# Fitting a helical minibinder to a Fes1 domain

A hydrophobic surface edged with amides and lysines poses a familiar chemical problem: a binder has to cover the nonpolar side chains without stranding polar groups away from water. The surface here is largely helical and belongs to a nucleotide exchange factor Fes1 domain-containing protein from the carpet sharks, Orectolobiformes. The structures and outcomes below are all computed, with no measured affinity behind them.

Target sequence, possibly a single domain: MQPPFLPLLLGLVREQAAGLLEFVDRDGFSVLMRAMQSGIEKLKVKAAFLLQNLLISNPEHKDVLCSMGMVQQLVALIQTEHDSFHEHVLGALCSLVTDFPRGVRQCQELELGLEDILLERSQMLKDQEEFREELEFCEHLLQTCFSQPEEHGMDR

Starting binder, 76 residues: SILYRIKTSLETALNEAKIIKDLIIEEIEETEEEDSEESEEKREMLEEALEEIRNIIAFREFLIALVEEEIEEEEQ

A model of the two together, with the target as the first chain:
């Protein structure tokens, strides 16, 4: 086994990132939103997957995404007939509520009805190994956004 | 046509990124065989690179899907 040269390997990764950085700089999240709104399954899947990945590594974009209505869009996307791309959408929502109170507040908005959506989906996906990751995202969102403290906030 | 050439270029770049990802994963696994401060720092750098290359792969897959949809519309 021959190990690669670490500095060269890291440099190659950096050089390959230029197009993605320009995409994000040129309003790429709006492109992703429109792709997820399309009627084209492959575009929806790849756009949702890219969004999920970007949010894991780039938390600084969460404010912009909340300002452009991405939370509301993602919640709307999971209300369609159950589809494999919903796992990626729920993963992106999980990222938006991780260490980010603004995302939590938007997910809690009553007009979204997100808590009921998550409870119903968790029941539907229960005991199905193929949907384990999607179920885990649903459970994470329920715990993060809709778990109540034992007392009325005064003992924290 | 030009869309097919763009698609081929993206597919080539995607395969290159996947090879780099596999190399990064292999290097991370090698760092897990040693428990030292130097090995831990190397692993952290490699894990950041792994996140970066995964984003690049997802981006190129999205671009390929866009190009494929445009090709389908032109061939109709």

The binder's second helix makes most of the starting contacts, and its first helix adds a few. Every mutation is in the binder, and each variant is built on and compared with the current lead, initially the starting design.

## The middle of helix 2 and its flanks

Asn55Ala with Arg60Tyr is predicted to be strongly deleterious. In the starting design, Asn55 lies against target Asn53 and Leu54 and hydrogen bonds to Ser57, while Arg60 hydrogen bonds to target Gln16. The variant cannot be placed reliably on the target, so its contacts are unknown. Losing both polar attachments may be responsible, but this pair does not separate them.

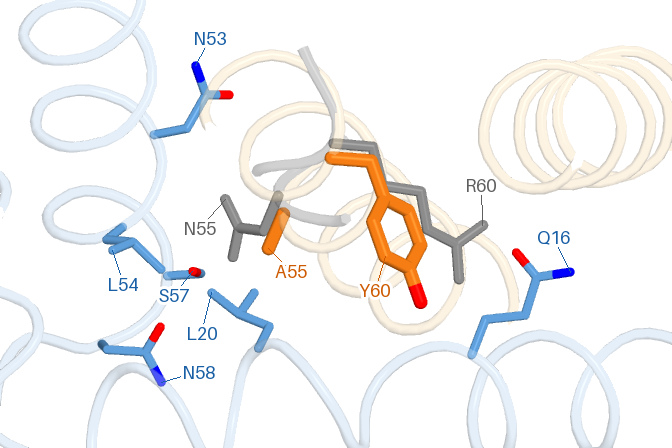
Asn55Ala and Arg60Tyr, laid onto the earlier pose near target Gln16, Asn53, Leu54 and Ser57, with old side chains gray, new ones orange and target residues blue. Each close-up shows one of several predicted models, with close polar atoms joined by dashes; the text counts only contacts that most of the models share.

Glu16Arg with Phe62Pro ranks far lower than the current lead. Binder position 16 only grazes target Gln16 with either side chain. Phe62, however, sits in a pocket formed by target Phe23, Val31, Leu32, Ala35, Lys46, Ala47 and Leu50, of which proline just brushes Leu50. The binder shifts, and its Asn55 loses its partners. Proline is the likely cause, since it removes the aromatic ring and cannot donate a helical backbone hydrogen bond.

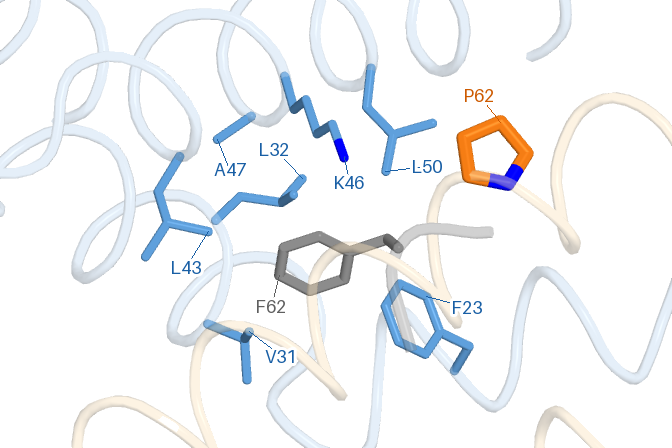
Phe62Pro among target Phe23, Val31, Leu32, Lys46, Ala47 and Leu50.

The variant carrying Leu46Ala and Ala49Phe ranks lower. Originally, Leu46 rests on target Leu6 and Ala49 lies just within reach of target Leu10 and Val13. Now the binder docks differently, with Phe49 against target Arg34, Ala35 and Leu43, and Ala46 skimming target Ile40. Removing a leucine contact while adding bulk nearby may spoil the original fit.

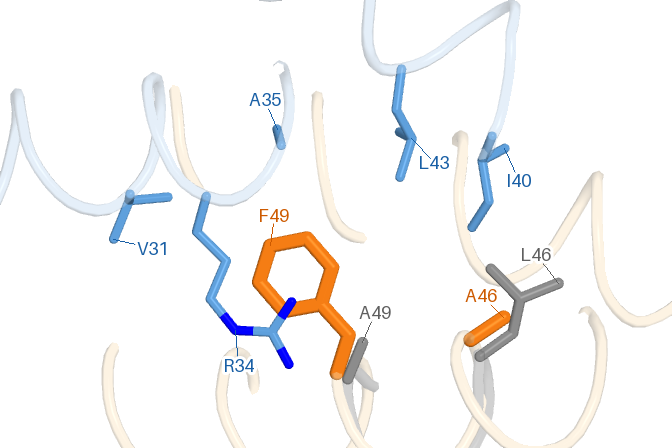
Leu46Ala and Ala49Phe near target Arg34, Ala35, Ile40 and Leu43, with the old binder laid onto the new pose.

Asn55Ala with Phe59Tyr is predicted to be beneficial, and this variant becomes the current lead. Tyr59 keeps the ring's contacts with target Gly19, Leu20, Phe23 and Leu50 and adds a hydrogen bond to the Gly19 backbone, which has no side chain to shield it. Ala55 touches only target Asn53, while binder Ile20 and Glu51 pick up target Leu12 and Ile56, respectively. Either mutation could supply the gain. Since alanine is acceptable here, Arg60Tyr becomes the stronger suspect in the first variant.

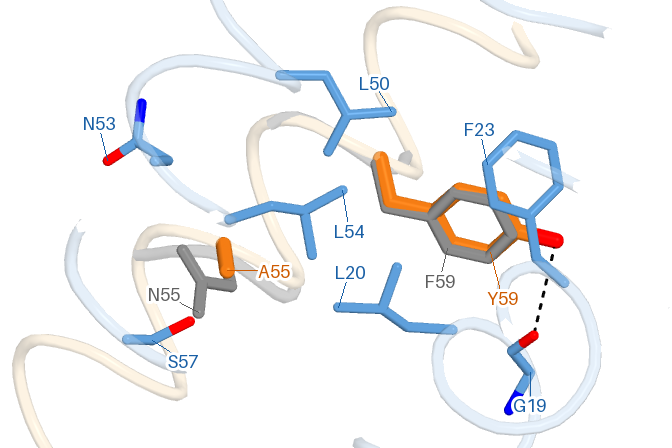
Phe59Tyr and Asn55Ala beside target Gly19, Leu20, Phe23, Leu50, Asn53 and Ser57.

## The target's N-terminal stretch

Lys42Leu with Leu66Ala is predicted to be neutral and is not kept. Leucine at binder position 42 retains the contact with target Leu6 and reaches Pro3, while Ala66 nearly lets go of target Leu43. A small hydrophobic gain may offset a small loss, or neither contact may matter much.

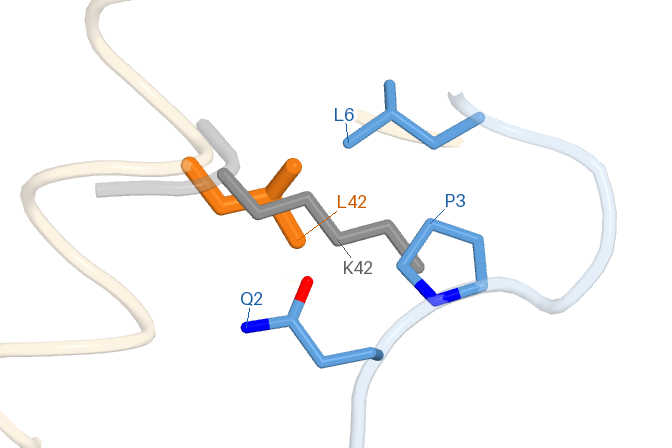
Lys42Leu next to target Gln2, Pro3 and Leu6.

With Lys42Asp and Ile56Val, the design ranks higher and becomes the current lead. Asp42 still meets target Leu6, and Val56 covers target Gln16 and Ala17 as isoleucine did. Binder Met45 gains target Leu10 and binder Glu52 gains target Ala17, while some contacts lapse, including that of Phe62 with target Phe23. The smaller valine may let the helix settle differently, but the contacts offer no clear explanation.

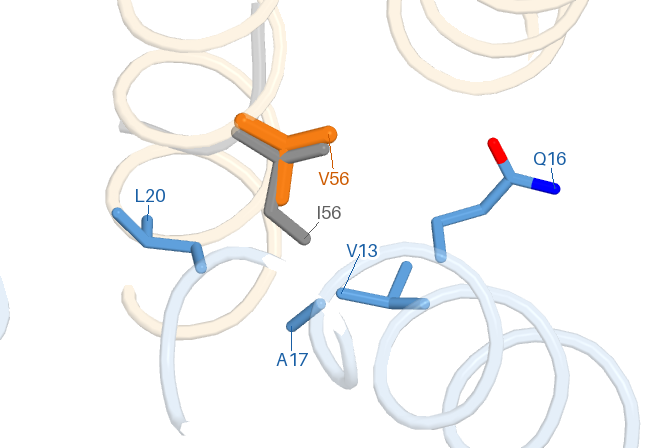
Ile56Val facing target Val13, Gln16, Ala17 and Leu20.

## The aromatic pocket and the end of helix 2

Glu38Asn with Phe62Tyr is predicted to be deleterious. Binder position 38 has no persistent partner before or after. Tyr62 keeps most of the pocket contacts but loses target Val31, and its hydroxyl finds no hydrogen bond to the target. The likely cost is an unpaired polar group in nonpolar surroundings.

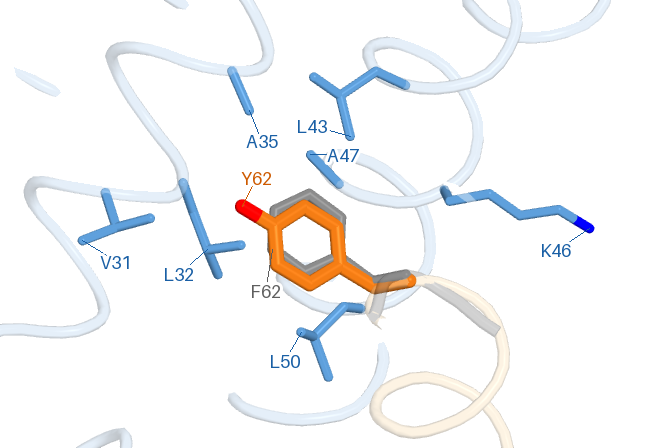
Phe62Tyr among target Val31, Leu32, Ala35, Lys46, Ala47 and Leu50.

Glu68Asp with Glu69Val ranks level with the current lead, which stays. Asp68 preserves the salt bridge to target Lys42, and binder Glu72 forms one with the same lysine. Val69 takes over the glutamate's contacts with target Ile40 and Leu43. Valine seems a better chemical match for those neighbors, but the pair brings no net gain.

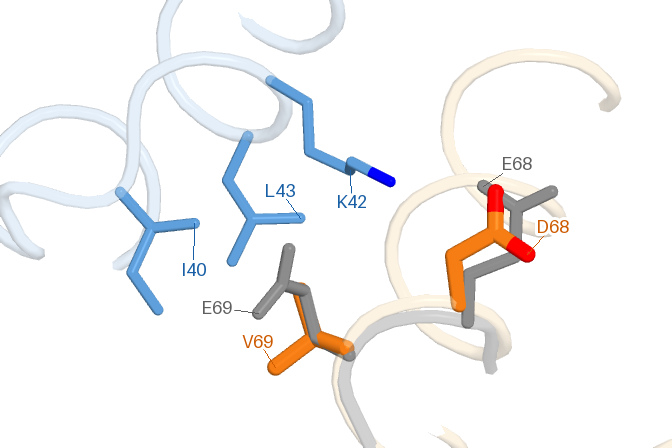
Glu68Asp and Glu69Val beside target Ile40, Lys42 and Leu43.

Combining Ala55Thr with Phe62Tyr drops the design far down the ranking. Tyr62 again loses target Val31. Thr55 extends alanine's contact with target Asn53 to Leu20 and Leu54, and hydrogen bonds to Ser57 and the Asn53 backbone. The penalty exceeds that of the previous Tyr62 variant, so threonine may add a cost despite its new contacts, perhaps because a β-branched residue suits a helix less well than alanine.

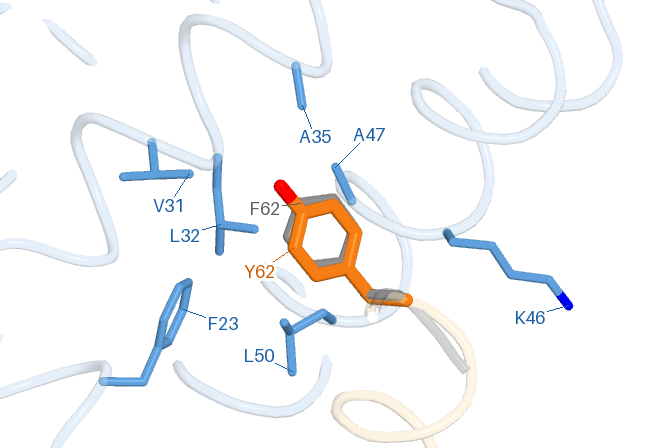
Phe62Tyr with target Phe23, Val31, Leu32, Ala35 and Leu50.

## Around target Gln16 and the two lysines

Arg60Asn with Leu66Glu ranks lower. In the current lead, Arg60 hydrogen bonds to both the side chain and the backbone of target Gln16, whereas the shorter asparagine makes no lasting contact. Glu66 still touches target Leu43, but now sets a charge against it. Both mutations could hurt, although the earlier tolerance of Ala66 points somewhat toward the lost arginine.

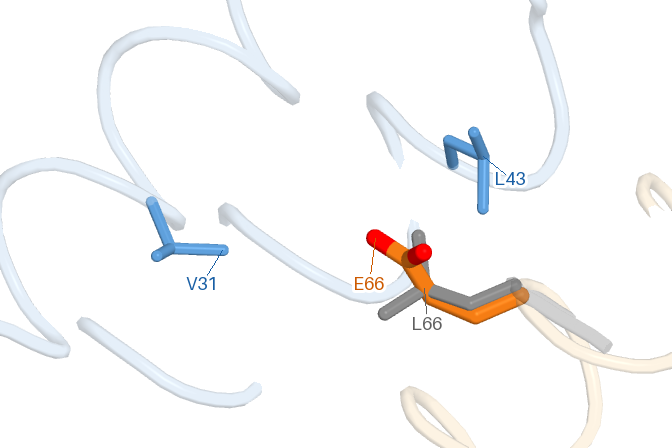
Leu66Glu near target Val31 and Leu43.

A large deleterious effect is predicted for Ala17Arg with Glu61Asp. Asp61 retains glutamate's packing and salt bridge with target Lys46. On helix 1, Ala17 scarcely reaches target Gln16, but Arg17 lies against it and forms a hydrogen bond. Meanwhile Arg60 loses its bonds to that glutamine, and binder Ile24 leaves target Leu9. The new arginine appears to compete with the existing one.

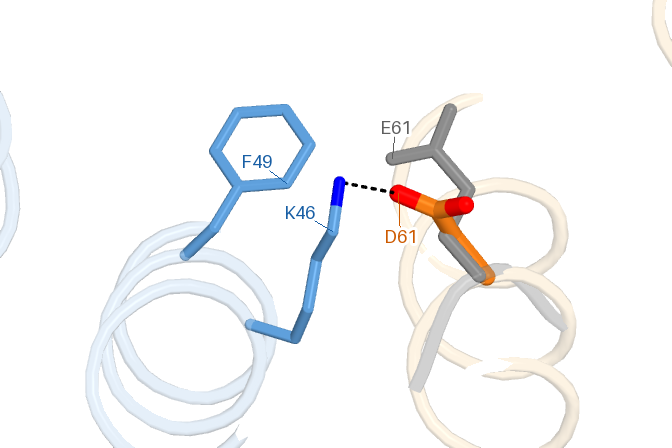
Glu61Asp beside target Lys46 and Phe49.

Ile53Leu with Glu61Leu also ranks much lower. Leucine at binder position 53 keeps the contact with target Gln16 and adds Val13, which looks harmless. Leu61 cannot form the salt bridge to target Lys46 and comes away from the target altogether. That lost charge pair is the more plausible cause, though it is not isolated.

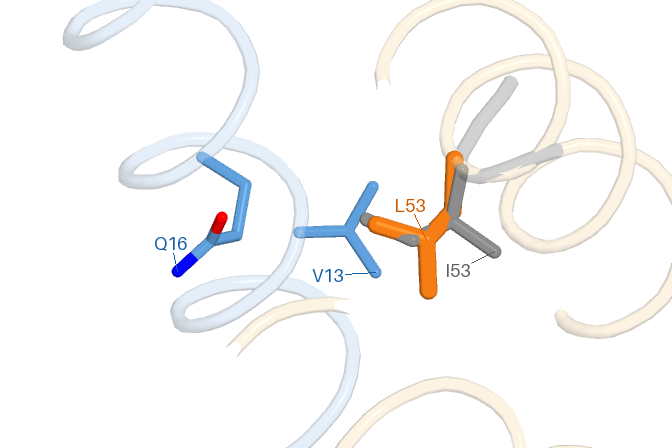
Ile53Leu near target Val13 and Gln16, with the old binder laid onto the new pose.

For Ile20Ser with Glu61Asp, the prediction is neutral and the current lead is unchanged. Ser20 replaces isoleucine's packing against target Gln16 with a hydrogen bond, and the backbone of binder Ala17 forms another. Asp61 again pairs with target Lys46. The shorter acid therefore seems adequate, which implicates Arg17 in the earlier Asp61 variant.

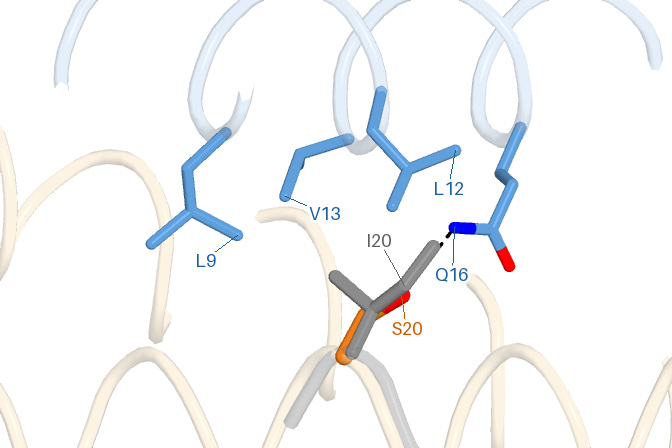
Ile20Ser facing target Leu9, Leu12, Val13 and Gln16.

Glu52Thr with Glu69Val ranks higher, and both mutations pass into the current lead. Thr52 keeps target Val13 and gives up Ala17. Val69 holds target Ile40 and Leu43 and adds Lys42, which again forms a salt bridge with binder Glu72. Each mutation removes a carboxylate from hydrophobic surroundings, plausibly lowering the cost of shedding water. Because Val69 brought no gain alongside Asp68, the benefit may come from Thr52 or depend on retaining Glu68.

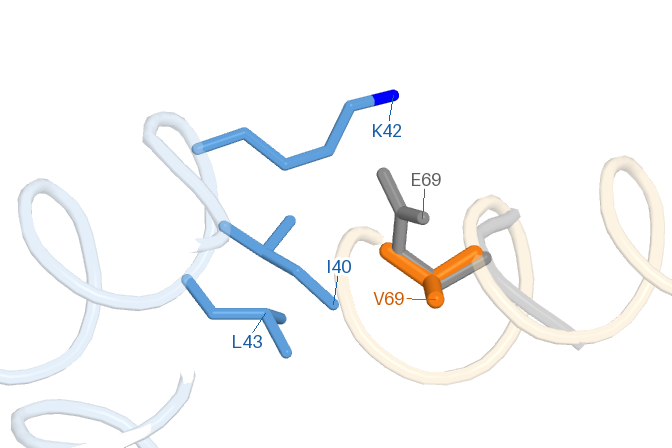
Glu69Val beside target Ile40, Lys42 and Leu43.

## The periphery and the ring at position 59

Glu16Leu with Glu34Tyr leaves the ranking essentially unchanged and is not carried forward. Binder Leu16 only brushes target Gln16, as glutamate did, and position 34 lies in a binder loop with no stable target contact either way. Both presumably sit too far out for added hydrophobic surface to help.

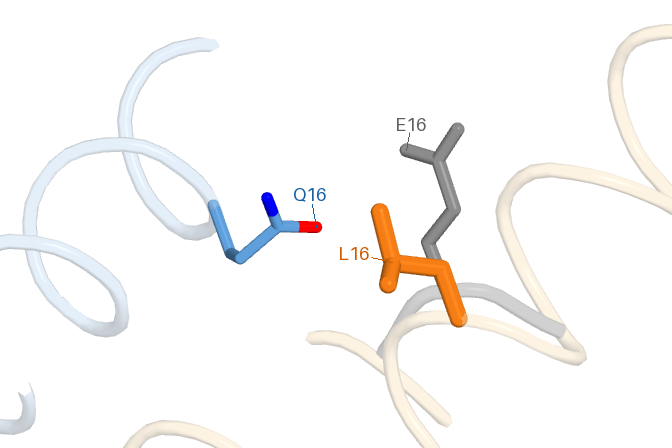
Glu16Leu near target Gln16.

Tyr59Ile with Ala65Ser is predicted to be strongly deleterious. In this lead, Tyr59 no longer shows its hydrogen bond, but it still spans target Gly19, Leu20, Phe23 and Leu50; isoleucine loses Gly19. Ala65 nestles against target Lys42 and Lys46, whereas serine makes only glancing contact there. Binder Ala58 and Val69 also lose target Asn53 and Lys42, respectively. A flat ring and a small nonpolar residue probably fit better, and both replacements are less favorable in a helix.

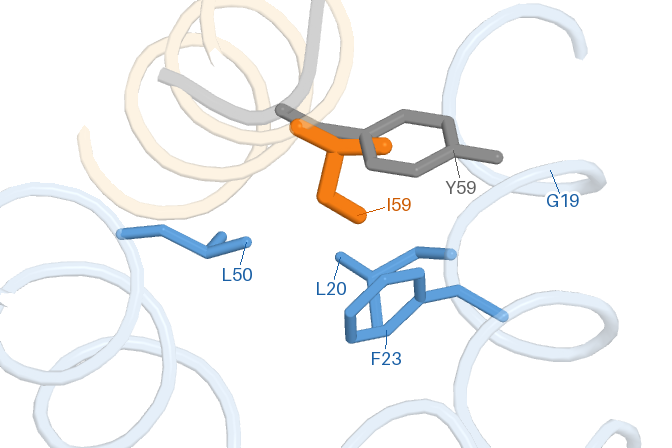
Tyr59Ile among target Gly19, Leu20, Phe23 and Leu50.

Asp42Trp with Val56Ala is predicted to be neutral, so the current lead stands. Tryptophan reaches beyond target Leu6 to Met1, Gln2 and Pro3, and binder Glu38 hydrogen bonds to the Met1 backbone. Ala56 keeps target Gln16 but loses Ala17, and binder Met45 leaves target Leu10. Gains and losses may cancel, or contacts with a probably flexible chain end may be worth little.

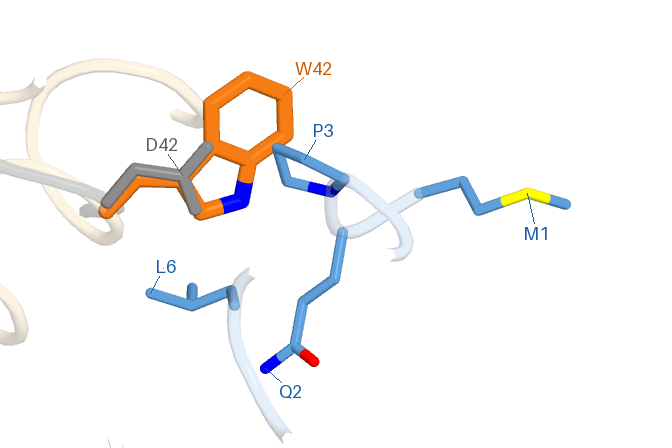
Asp42Trp next to target Met1, Gln2, Pro3 and Leu6.

## The interface as a whole

The best design carries Lys42Asp, Glu52Thr, Asn55Ala, Ile56Val, Phe59Tyr and Glu69Val. It ranks far higher than the starting design, and its interface is predicted with confidence.

Final sequence: SILYRIKTSLETALNEAKIIKDLIIEEIEETEEEDSEESEEDREMLEEALETIRAVIAYREFLIALVEVEIEEEEQ

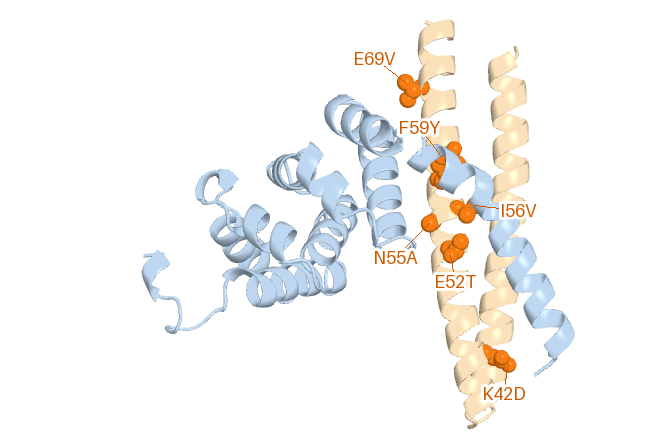
The final complex, with the target pale blue, the binder pale orange and side chains that differ from the start shown as orange spheres.

Because the mutations come in pairs, individual preferences remain inferences. The predictions favor a helix centered on two aromatic residues: binder Phe62 in the pocket around target Val31, Leu32, Ala35 and Leu50, and binder Tyr59 across target Gly19, Leu20 and Phe23. Around them, the binder does best with compact side chains: Thr52 on target Val13, Ala55 on Asn53, Val56 on Gln16 and Ala17, Ala65 between the lysines, and Val69 on Ile40 and Leu43.

At the polar rim, the predictions favor binder Arg60 reaching target Gln16 and an acid at binder position 61 for target Lys46, with binder Glu68 and Glu72 pairing with target Lys42. Binder positions 16, 34 and 42 appear permissive.

The changes to avoid in the binder are proline or tyrosine at 62, loss of the ring at 59, the arginine at 60 or the charge at 61, and a competing arginine at 17. Threonine at 55, serine at 65 and trading Leu46 for bulk at 49 also look unfavorable. Extra contacts alone do not raise the ranking on this surface, and the predictions favor close-fitting side chains that leave the central rings and polar pairings in place.